# Fitting a minibinder to the helical face of a peptidoglycan transglycosylase

An exposed patch of hydrocarbon bordered by positive charge asks two things of a binder: nonpolar side chains must fit closely enough to exclude water, and polar ones must find partners around them. The biosynthetic peptidoglycan transglycosylase from Erwiniaceae presented such a site, a largely helical surface of isoleucines and aromatic rings edged with lysines and arginines.

Target sequence: MNKDLFLIQYKMDTSQPDFDEIHYLIMALEDRRFMSHRGVDYKSIIREFFKKIRGKKHGGASTIDMQMVRTITNYKEITLKRKTYEIILAFSVNFKYSKKQIINCYLQNAYFGYDLIGLESACHKVYGKKSSDLNLHEKARIAAMLLRPRPKKPSEKWELAVKSRAAYAQSVRMRMENSN

Starting binder, a 93-residue minibinder: SIDDLVDSAISSGENQEDDLILLMSLAKDAYKAYKKSGSSSSKEEFKAVVRGFIRFMVSLSSGGSYTEDDLEDIDEIEQELEDVIEEEDEDDD

Predicted complex (target, then binder):
Amino acid sequence: MNKDLFLIQYKMDTSQPDFDEIHYLIMALEDRRFMSHRGVDYKSIIREFFKKIRGKKHGGASTIDMQMVRTITNYKEITLKRKTYEIILAFSVNFKYSKKQIINCYLQNAYFGYDLIGLESACHKVYGKKSSDLNLHEKARIAAMLLRPRPKKPSEKWELAVKSRAAYAQSVRMRMENSN
Amino acid sequence: SIDDLVDSAISSGENQEDDLILLMSLAKDAYKAYKKSGSSSSKEEFKAVVRGFIRFMVSLSSGGSYTEDDLEDIDEIEQELEDVIEEEDEDDD
Repeated sequence: MNKDLFLIQYKMDTSQPDFDEIHYLIMALEDRRFMSHRGVDYKSIIREFFKKIRGKKHGGASTIDMQMVRTITNYKEITLKRKTYEIILAFSVNFKYSKKQIINCYLQNAYFGYDLIGLESACHKVYGKKSSDLNLHEKARIAAMLLRPRPKKPSEKWELAVKSRAAYAQSVRMRMENSN
Repeated sequence: SIDDLVDSAISSGENQEDDLILLMSLAKDAYKAYKKSGSSSSKEEFKAVVRGFIRFMVSLSSGGSYTEDDLEDIDEIEQELEDVIEEEDEDDD
């Protein structure tokens, strides 16, 4: 654990830029309770664990904190022990760093597609712009690429999937905004 | 008891990963026992193990102290668990 915490500290940007609309679109898609939970959404984990022991399919319990930990530590194992370790490490990271630091660290290292590592690199290579200069549709498309990474040779099927996820992100984001 | 196990795990803090794995394993075994017997006592034992798991998860999140919001969250999750158990009982033919 100490080696992974050190690696995360090394990768962590000390600057804390204000949240941008692209962050809220990513939260809408990946972790709607990012701002309120303490690194792990234990309600979602307990629900997914209960589904798993009942033999039902599980999914969608990972937080942005857990995704950041997975991205930085880059372990390939898919085991209960690895999943449990990610949970513990996500709690530790959330205790030490702000939500702004965590999501920015995640996005600086996240895979958006072939030759698209990191948010600003992806925005620059796709649109020739900084993430803050993208319009809403461009932001939603970039956010959707976290779930639907752009392949080396994008197909029509991939384009439709990204467009669908981008529209969904905007819809969910508007609902979150109207609720509070 | 499960409460004693959880209290010891929280106070020690040395093997959080292993303690979480143990609690997940105990919850799985308690669920299997409940599904096999269907008895009121096995149902309550399963709920008790799940409460222990919830308490441990919340302790990890808070650094060892509960807030009022944490207590409300525990109560909410326990009610949701009861609702899921009742749905599952209804689906058993």

All structures and binding changes described here were predicted by computation, and none was observed experimentally. Every mutation was in the binder, and each variant was compared with the reference, the best design up to that point, beginning with the starting sequence.

## The nonpolar face and its charged border

Ala27→Leu enlarged a helix 2 side chain that rested against the target's Phe49. The substitution was predicted to reduce affinity. Leucine still met Phe49, but other packing disappeared, from binder Lys28 to target Ile53, binder Met57 to target Ile45, and binder Ile77 to target Ile46. The extra bulk may have nudged the surfaces apart.

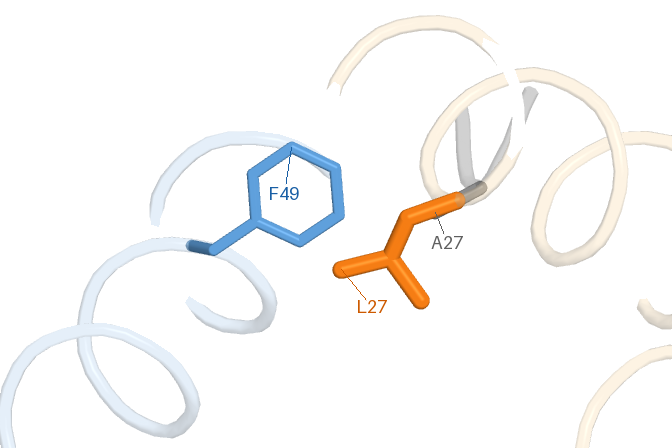
Ala27→Leu beside target Phe49, with the old side chain in gray, the new one in orange and the target in blue. Here and below, any dashes link polar atoms that lie close in one sampled model; a bond that most other predictions lack is treated as absent in the text.

Met24→Phe + Phe46→Leu + Ser61→Lys spanned helices 2 and 3. On the target, the methionine had touched Phe49 and Leu80, the phenylalanine Phe50, and the serine Arg38 and Phe91. Against the reference, the combination sharply lowered predicted affinity. No reliable bound arrangement emerged. Reshaped packing or a lysine near the target's Arg38 could have been responsible, but the effects could not be separated.

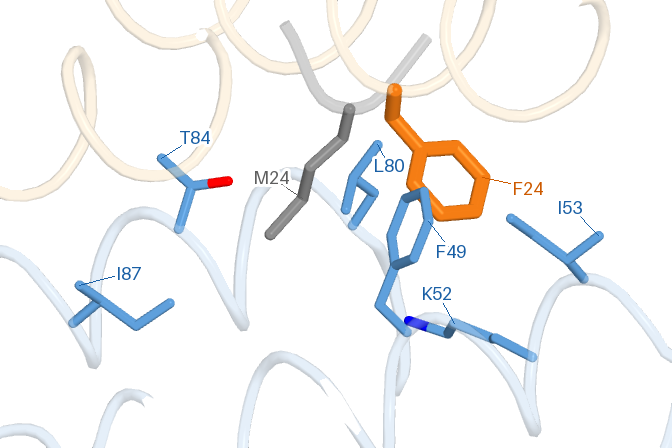
Met24→Phe with target Phe49, Lys52, Ile53, Leu80, Thr84 and Ile87.

Glu76→Ile replaced a helix 4 carboxylate that formed a salt bridge with the target's Lys43. The prediction classed it as affinity-reducing. Isoleucine made no lasting contact with the target, suggesting that a charge pair had been given up with no packing in return.

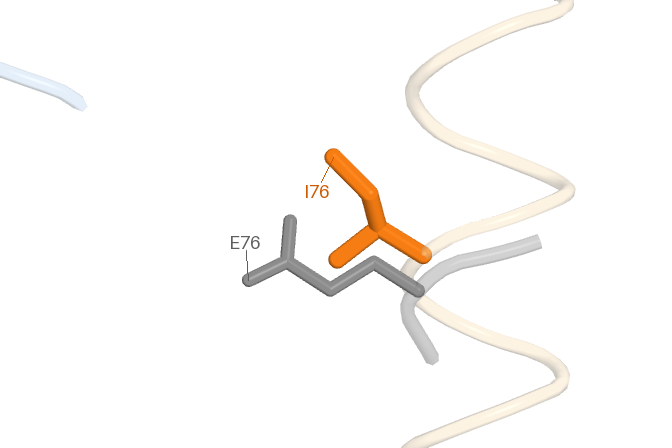
Glu76→Ile, with the old binder laid onto the new pose and no target residue near enough to draw.

Asp70→Trp changed another helix 4 acid, the salt-bridge partner of the target's Arg38. This substitution was predicted to reduce affinity greatly. The variant could not be placed on the target with confidence. Tryptophan can stack against arginine, but here the lost charge, the added bulk or both probably outweighed that possibility.

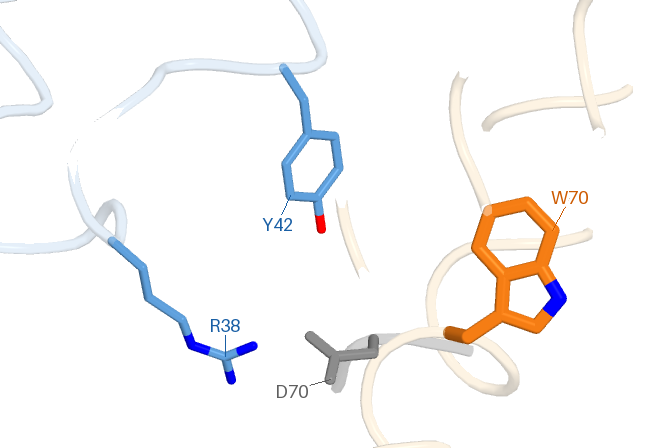
Asp70→Trp near target Arg38 and Tyr42, with the variant laid onto the earlier design's pose.

Glu88→Tyr lay farther along helix 4, where glutamate both leaned on the target's Arg54 and paired with its charge. Relative to the reference, it lowered computed affinity. The ring packed against target Phe50 and Arg54, but the salt bridge was gone. Contacts elsewhere came and went, with binder Phe53 leaving target Ile46 and binder Leu60 leaving target Ile88. The new packing apparently did not repay these losses.

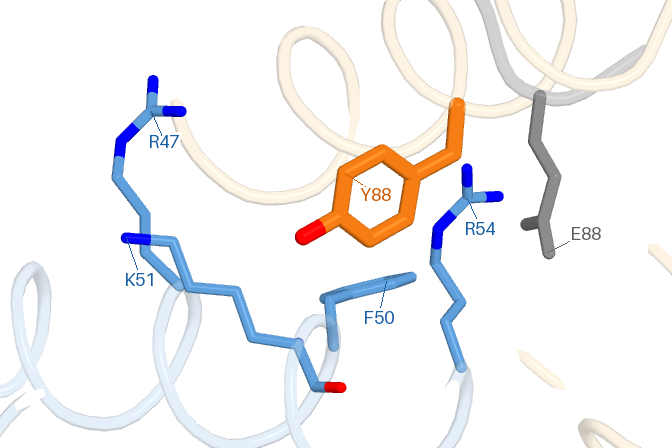
Glu88→Tyr with target Arg47, Phe50, Lys51 and Arg54.

## Helix 3 and the surface around target Tyr42 and Ile46

Phe53→Tyr added a hydroxyl to a helix 3 ring that sat against the target's Ile46. It was modelled as strongly affinity-reducing. No dependable complex was obtained, so contacts offered no explanation. One possibility was that the hydroxyl entered nonpolar surroundings, giving up water without finding a hydrogen-bond partner.

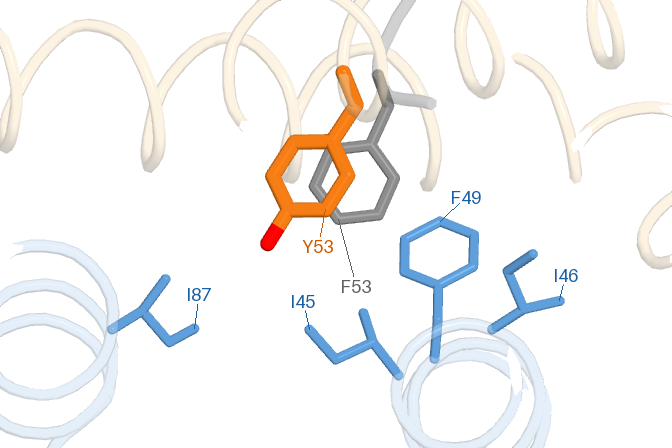
Phe53→Tyr with target Ile45, Ile46, Phe49 and Ile87.

Leu60→Tyr altered the helix 3 residue covering the target's Ile88 and Phe91. The model predicted a large reduction in affinity. The binding geometry became uncertain. A long, rigid ring with a polar tip may have been a poor match for the space that leucine filled.

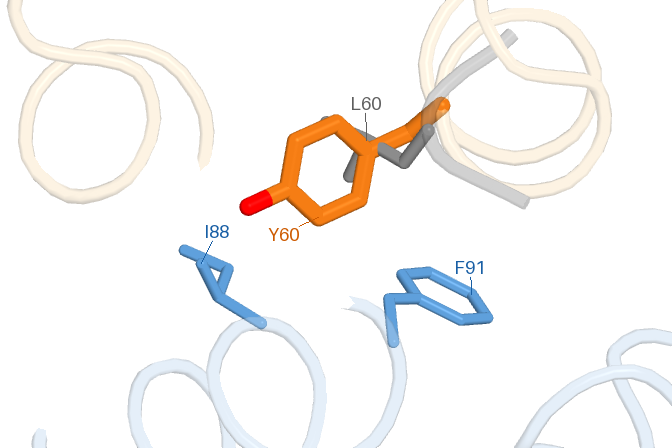
Leu60→Tyr beside target Ile88 and Phe91.

Asp73→Glu lengthened a helix 4 acid that packed against the target's Tyr42 and Lys43, hydrogen-bonding to the first and forming a salt bridge with the second. With the reference as baseline, it lowered predicted affinity. Glutamate retained only the Tyr42 packing, although binder Ser61 and Ser62 gained hydrogen bonds to target Tyr42 and Arg38, respectively. Since the charge was unchanged, the extra methylene had probably moved the carboxylate out of position.

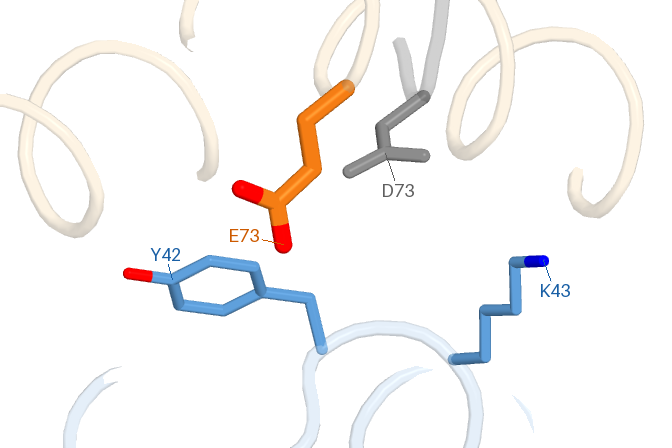
Asp73→Glu beside target Tyr42 and Lys43.

Met24→Asp + Tyr31→Asp + Leu81→Arg introduced charges into helices 2 and 4. The old residues had packed, respectively, against target Phe49 and Leu80, Ile53 and Arg54, and Phe50. The set was predicted to be severely affinity-reducing. It yielded no trustworthy docking. Burying charges against mostly nonpolar partners was a likely cost, though no single mutation could be blamed.

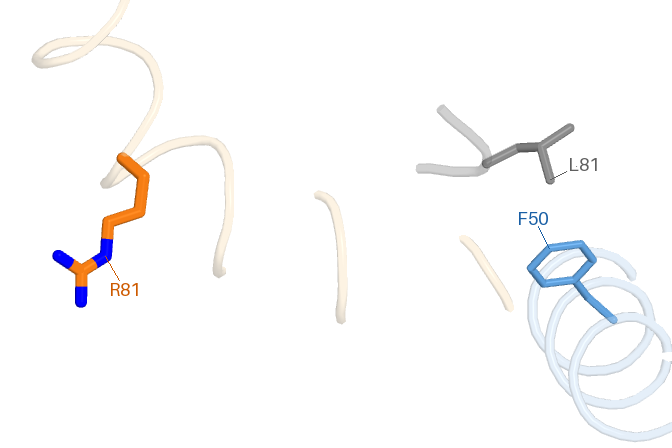
Leu81→Arg near target Phe50, with the variant laid onto the earlier design's pose.

Ile77→Leu moved the branch point of a helix 4 side chain touching the target's Tyr42, Lys43 and Ile46. The substitution enhanced predicted affinity, and this variant became the reference. Leucine kept Lys43 and Ile46 but released Tyr42, while binder Met57 lost target Ile45. Binder Asp70 gained a hydrogen bond to target Tyr42, and binder Glu76 gained a salt bridge to target Arg47. Leucine, which favors helices more than isoleucine does, may have let the neighboring acids settle closer to their partners.

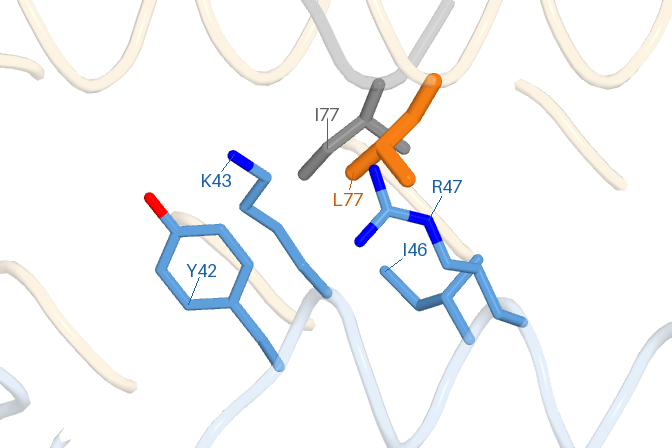
Ile77→Leu with target Tyr42, Lys43, Ile46 and Arg47.

## Target Thr84 and Tyr85, and the central face

Glu17→Val shortened a helix 2 residue lying against the target's Thr84 and Tyr85. Against the new reference, predicted affinity stayed near baseline, and the mutation was not adopted. Valine kept that packing and added target Ile88, while binder Met57 traded target Phe91 for Ile45. The glutamate had no salt bridge, which may explain why its charge was dispensable.

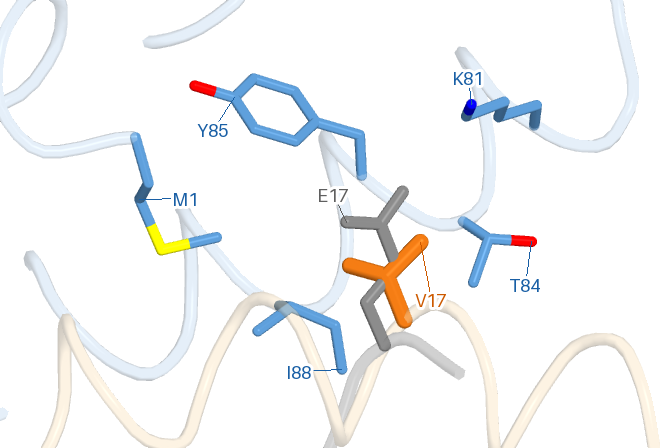
Glu17→Val with target Met1, Lys81, Thr84, Tyr85 and Ile88.

Glu17→Asn put an amide in place of the same glutamate beside target Thr84 and Tyr85. The computed result was roughly affinity-neutral, leaving the reference unchanged. Asparagine packed against both residues and target Ile88, and hydrogen-bonded to Thr84 and the Tyr85 backbone. Those bonds may merely have replaced bonds to water. The position seemed to tolerate both polar and nonpolar side chains.

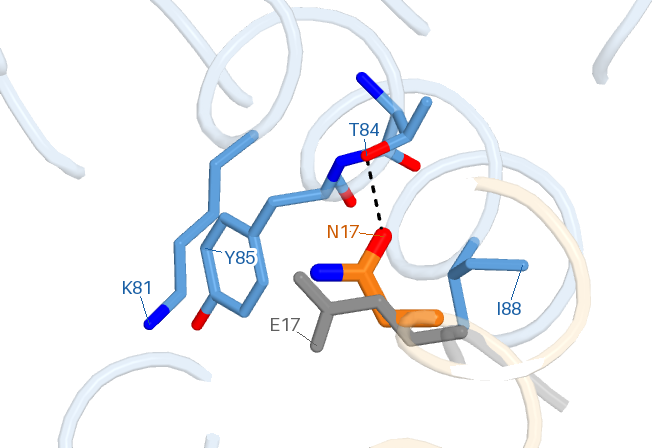
Glu17→Asn with target Lys81, Thr84, Tyr85 and Ile88.

Phe53→Trp enlarged the helix 3 ring, which by then touched the target's Ile46 and Phe49. The substitution was predicted to enhance affinity and was carried forward with Leu77. The indole kept both partners and reached target Ile45. Around it, binder Met24 and Ala27 lost their packing on target Phe49 while binder Phe46 gained it. A broader ring probably covered this nonpolar patch better, suggesting that tyrosine's difficulty had been its hydroxyl rather than size alone.

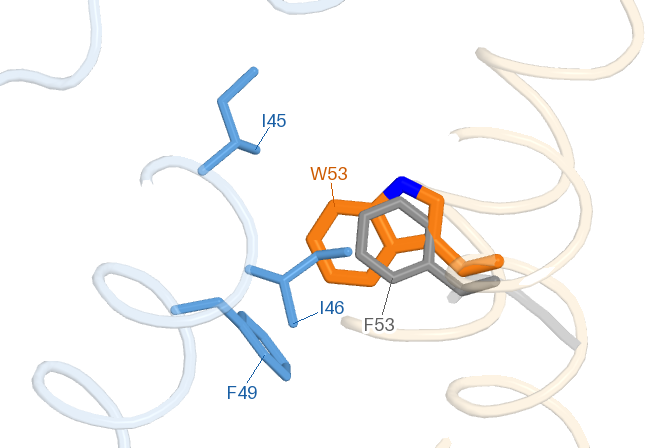
Phe53→Trp against target Ile45, Ile46 and Phe49.

Glu76→Thr changed the helix 4 acid that now bridged the target's Lys43 and Arg47. Compared with the reference, it steeply lowered modelled affinity. Threonine only grazed Arg47, and binder Ile21 and Leu60 slipped from target Lys81 and Ile88, respectively. Like isoleucine before it, a short, uncharged side chain apparently could not do the carboxylate's job.

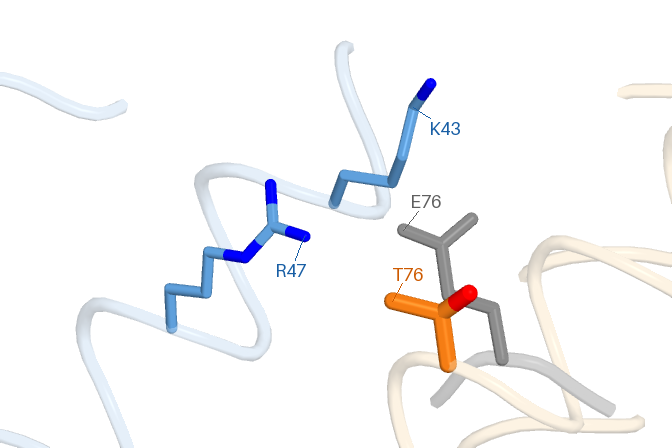
Glu76→Thr near target Lys43 and Arg47.

Ser25→Ala + Ser62→Tyr + Glu76→Arg involved helices 2, 3 and 4. Ser25 had brushed target Leu80, Ser62 had brushed target Arg38 and Phe95, and Glu76 had paired with target Lys43 and Arg47. The prediction marked the combination as strongly affinity-reducing. The tyrosine packed against and hydrogen-bonded to target Arg38, but neither the alanine nor the arginine held a steady contact. Charge reversal at position 76 was a plausible cause given the other variants there, although it was not isolated.

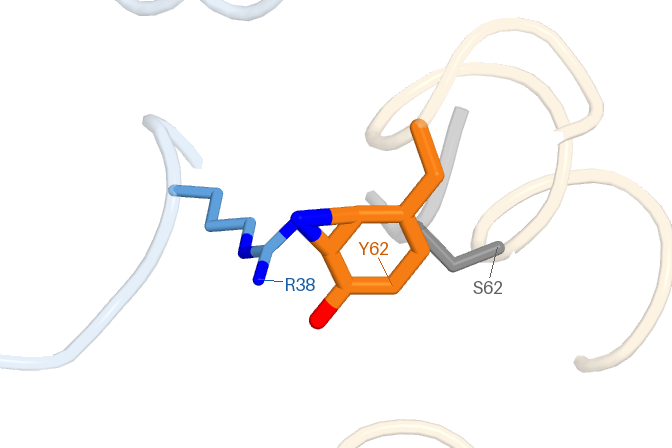
Ser62→Tyr beside target Arg38.

## The flanks covered by helices 2 and 3

Glu17→Val + Ile21→Leu + Met24→Gln changed successive turns of helix 2. On the target, the glutamate had touched Tyr85, the isoleucine Lys81 and Thr84, and the methionine Leu80. Together the substitutions enhanced predicted affinity and became part of the reference. Val17 packed against target Tyr85 and Ile88, Leu21 covered target Leu80 and Lys81, and Gln24 hydrogen-bonded to target Thr84. Leucine seemed to take over methionine's packing while glutamine supplied a polar partner. Valine alone had been neutral in an earlier background, but the gain could be assigned only to the set.

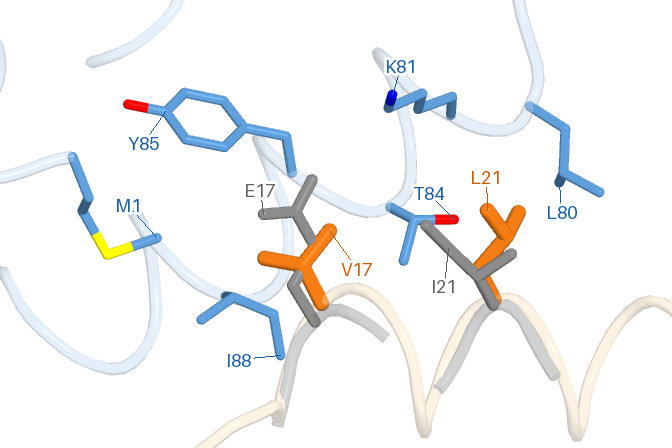
Glu17→Val + Ile21→Leu with target Met1, Leu80, Lys81, Thr84, Tyr85 and Ile88.

Ser61→Ala removed the hydroxyl from a helix 3 residue nestled against the target's Tyr42 and Phe91. Predicted affinity remained about level with the reference, which was retained. Alanine preserved that packing and also touched target Arg38, so the hydroxyl probably contributed little.

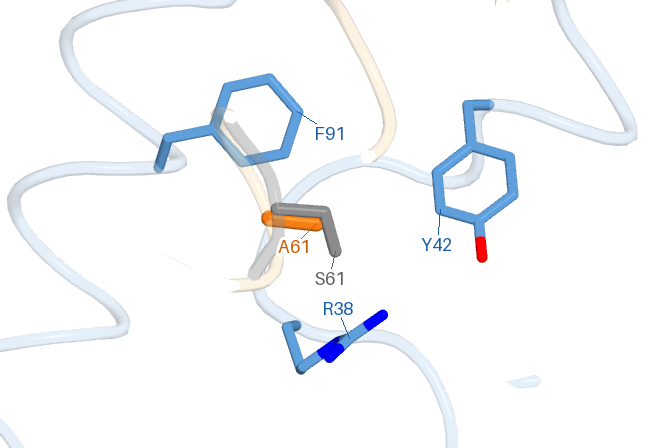
Ser61→Ala with target Arg38, Tyr42 and Phe91.

Ala27→Val enlarged a helix 2 residue that now only skimmed the target's Phe49. It was computed to be about affinity-neutral and was not kept. Valine packed against Phe49, but binder Tyr31 lost its hydrogen bond to the backbone of target Ile53, and binder Val50 and Met57 left target Phe50 and Ile45, respectively. As with leucine, added bulk here seemed to cost contacts elsewhere.

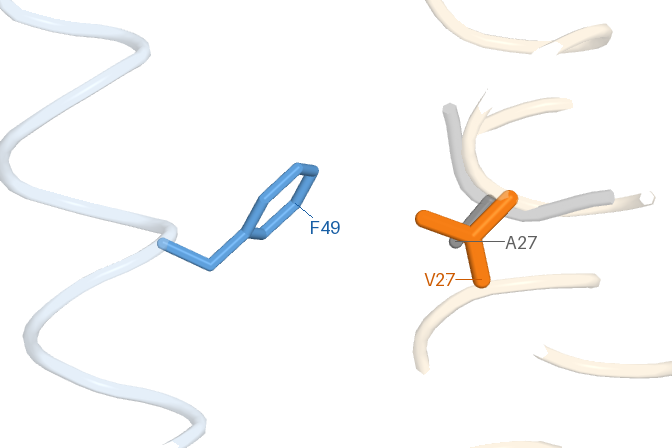
Ala27→Val beside target Phe49.

## What the target asks of a binder

The best design carried Glu17→Val + Ile21→Leu + Met24→Gln + Phe53→Trp + Ile77→Leu. It was predicted to bind far better than the starting design, with a confidently modelled interface.

Final sequence: SIDDLVDSAISSGENQVDDLLLLQSLAKDAYKAYKKSGSSSSKEEFKAVVRGWIRFMVSLSSGGSYTEDDLEDIDELEQELEDVIEEEDEDDD

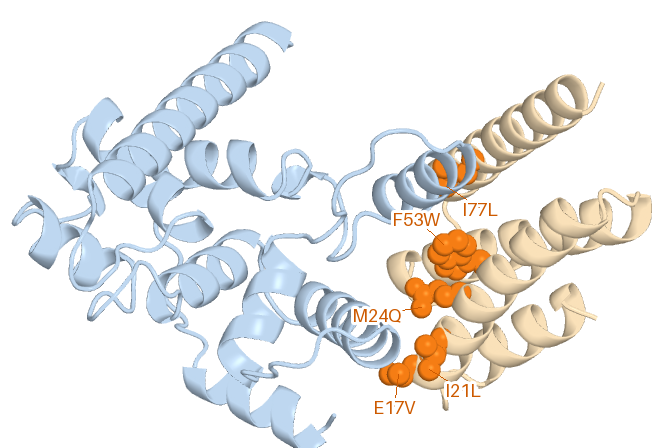
The whole final complex, with the target in pale blue, the binder in pale orange and side chains that differ from the start as orange spheres.

The predictions favored a closely fitted nonpolar center. Binder Trp53 covered target Ile45, Ile46 and Phe49, Leu77 lay against target Tyr42, Lys43 and Ile46, and Leu60 met target Ile88 and Phe91. Binder Leu20, Phe46, Met57 and Leu81 extended this surface, though none was varied alone. On helix 2, Val17, Leu21 and Gln24 were favored as a group, combining packing with a hydrogen bond to target Thr84.

Along the target's basic border, the predictions favored acids on helix 4: Asp70 for target Arg38, the short Asp73 for target Tyr42 and Lys43, and Glu76 for target Lys43 and Arg47. Glutamate was also preferred to tyrosine at binder position 88, although Glu87 supplied the salt bridge to target Arg54 in the final model.

Binder position 17 tolerated varied chemistry, position 61 accepted serine or alanine, and position 27 gained nothing from growing beyond alanine. The predictions argued against removing or lengthening the tested border acids, placing tyrosine at binder position 53 or 60, and loading the nonpolar face with charges.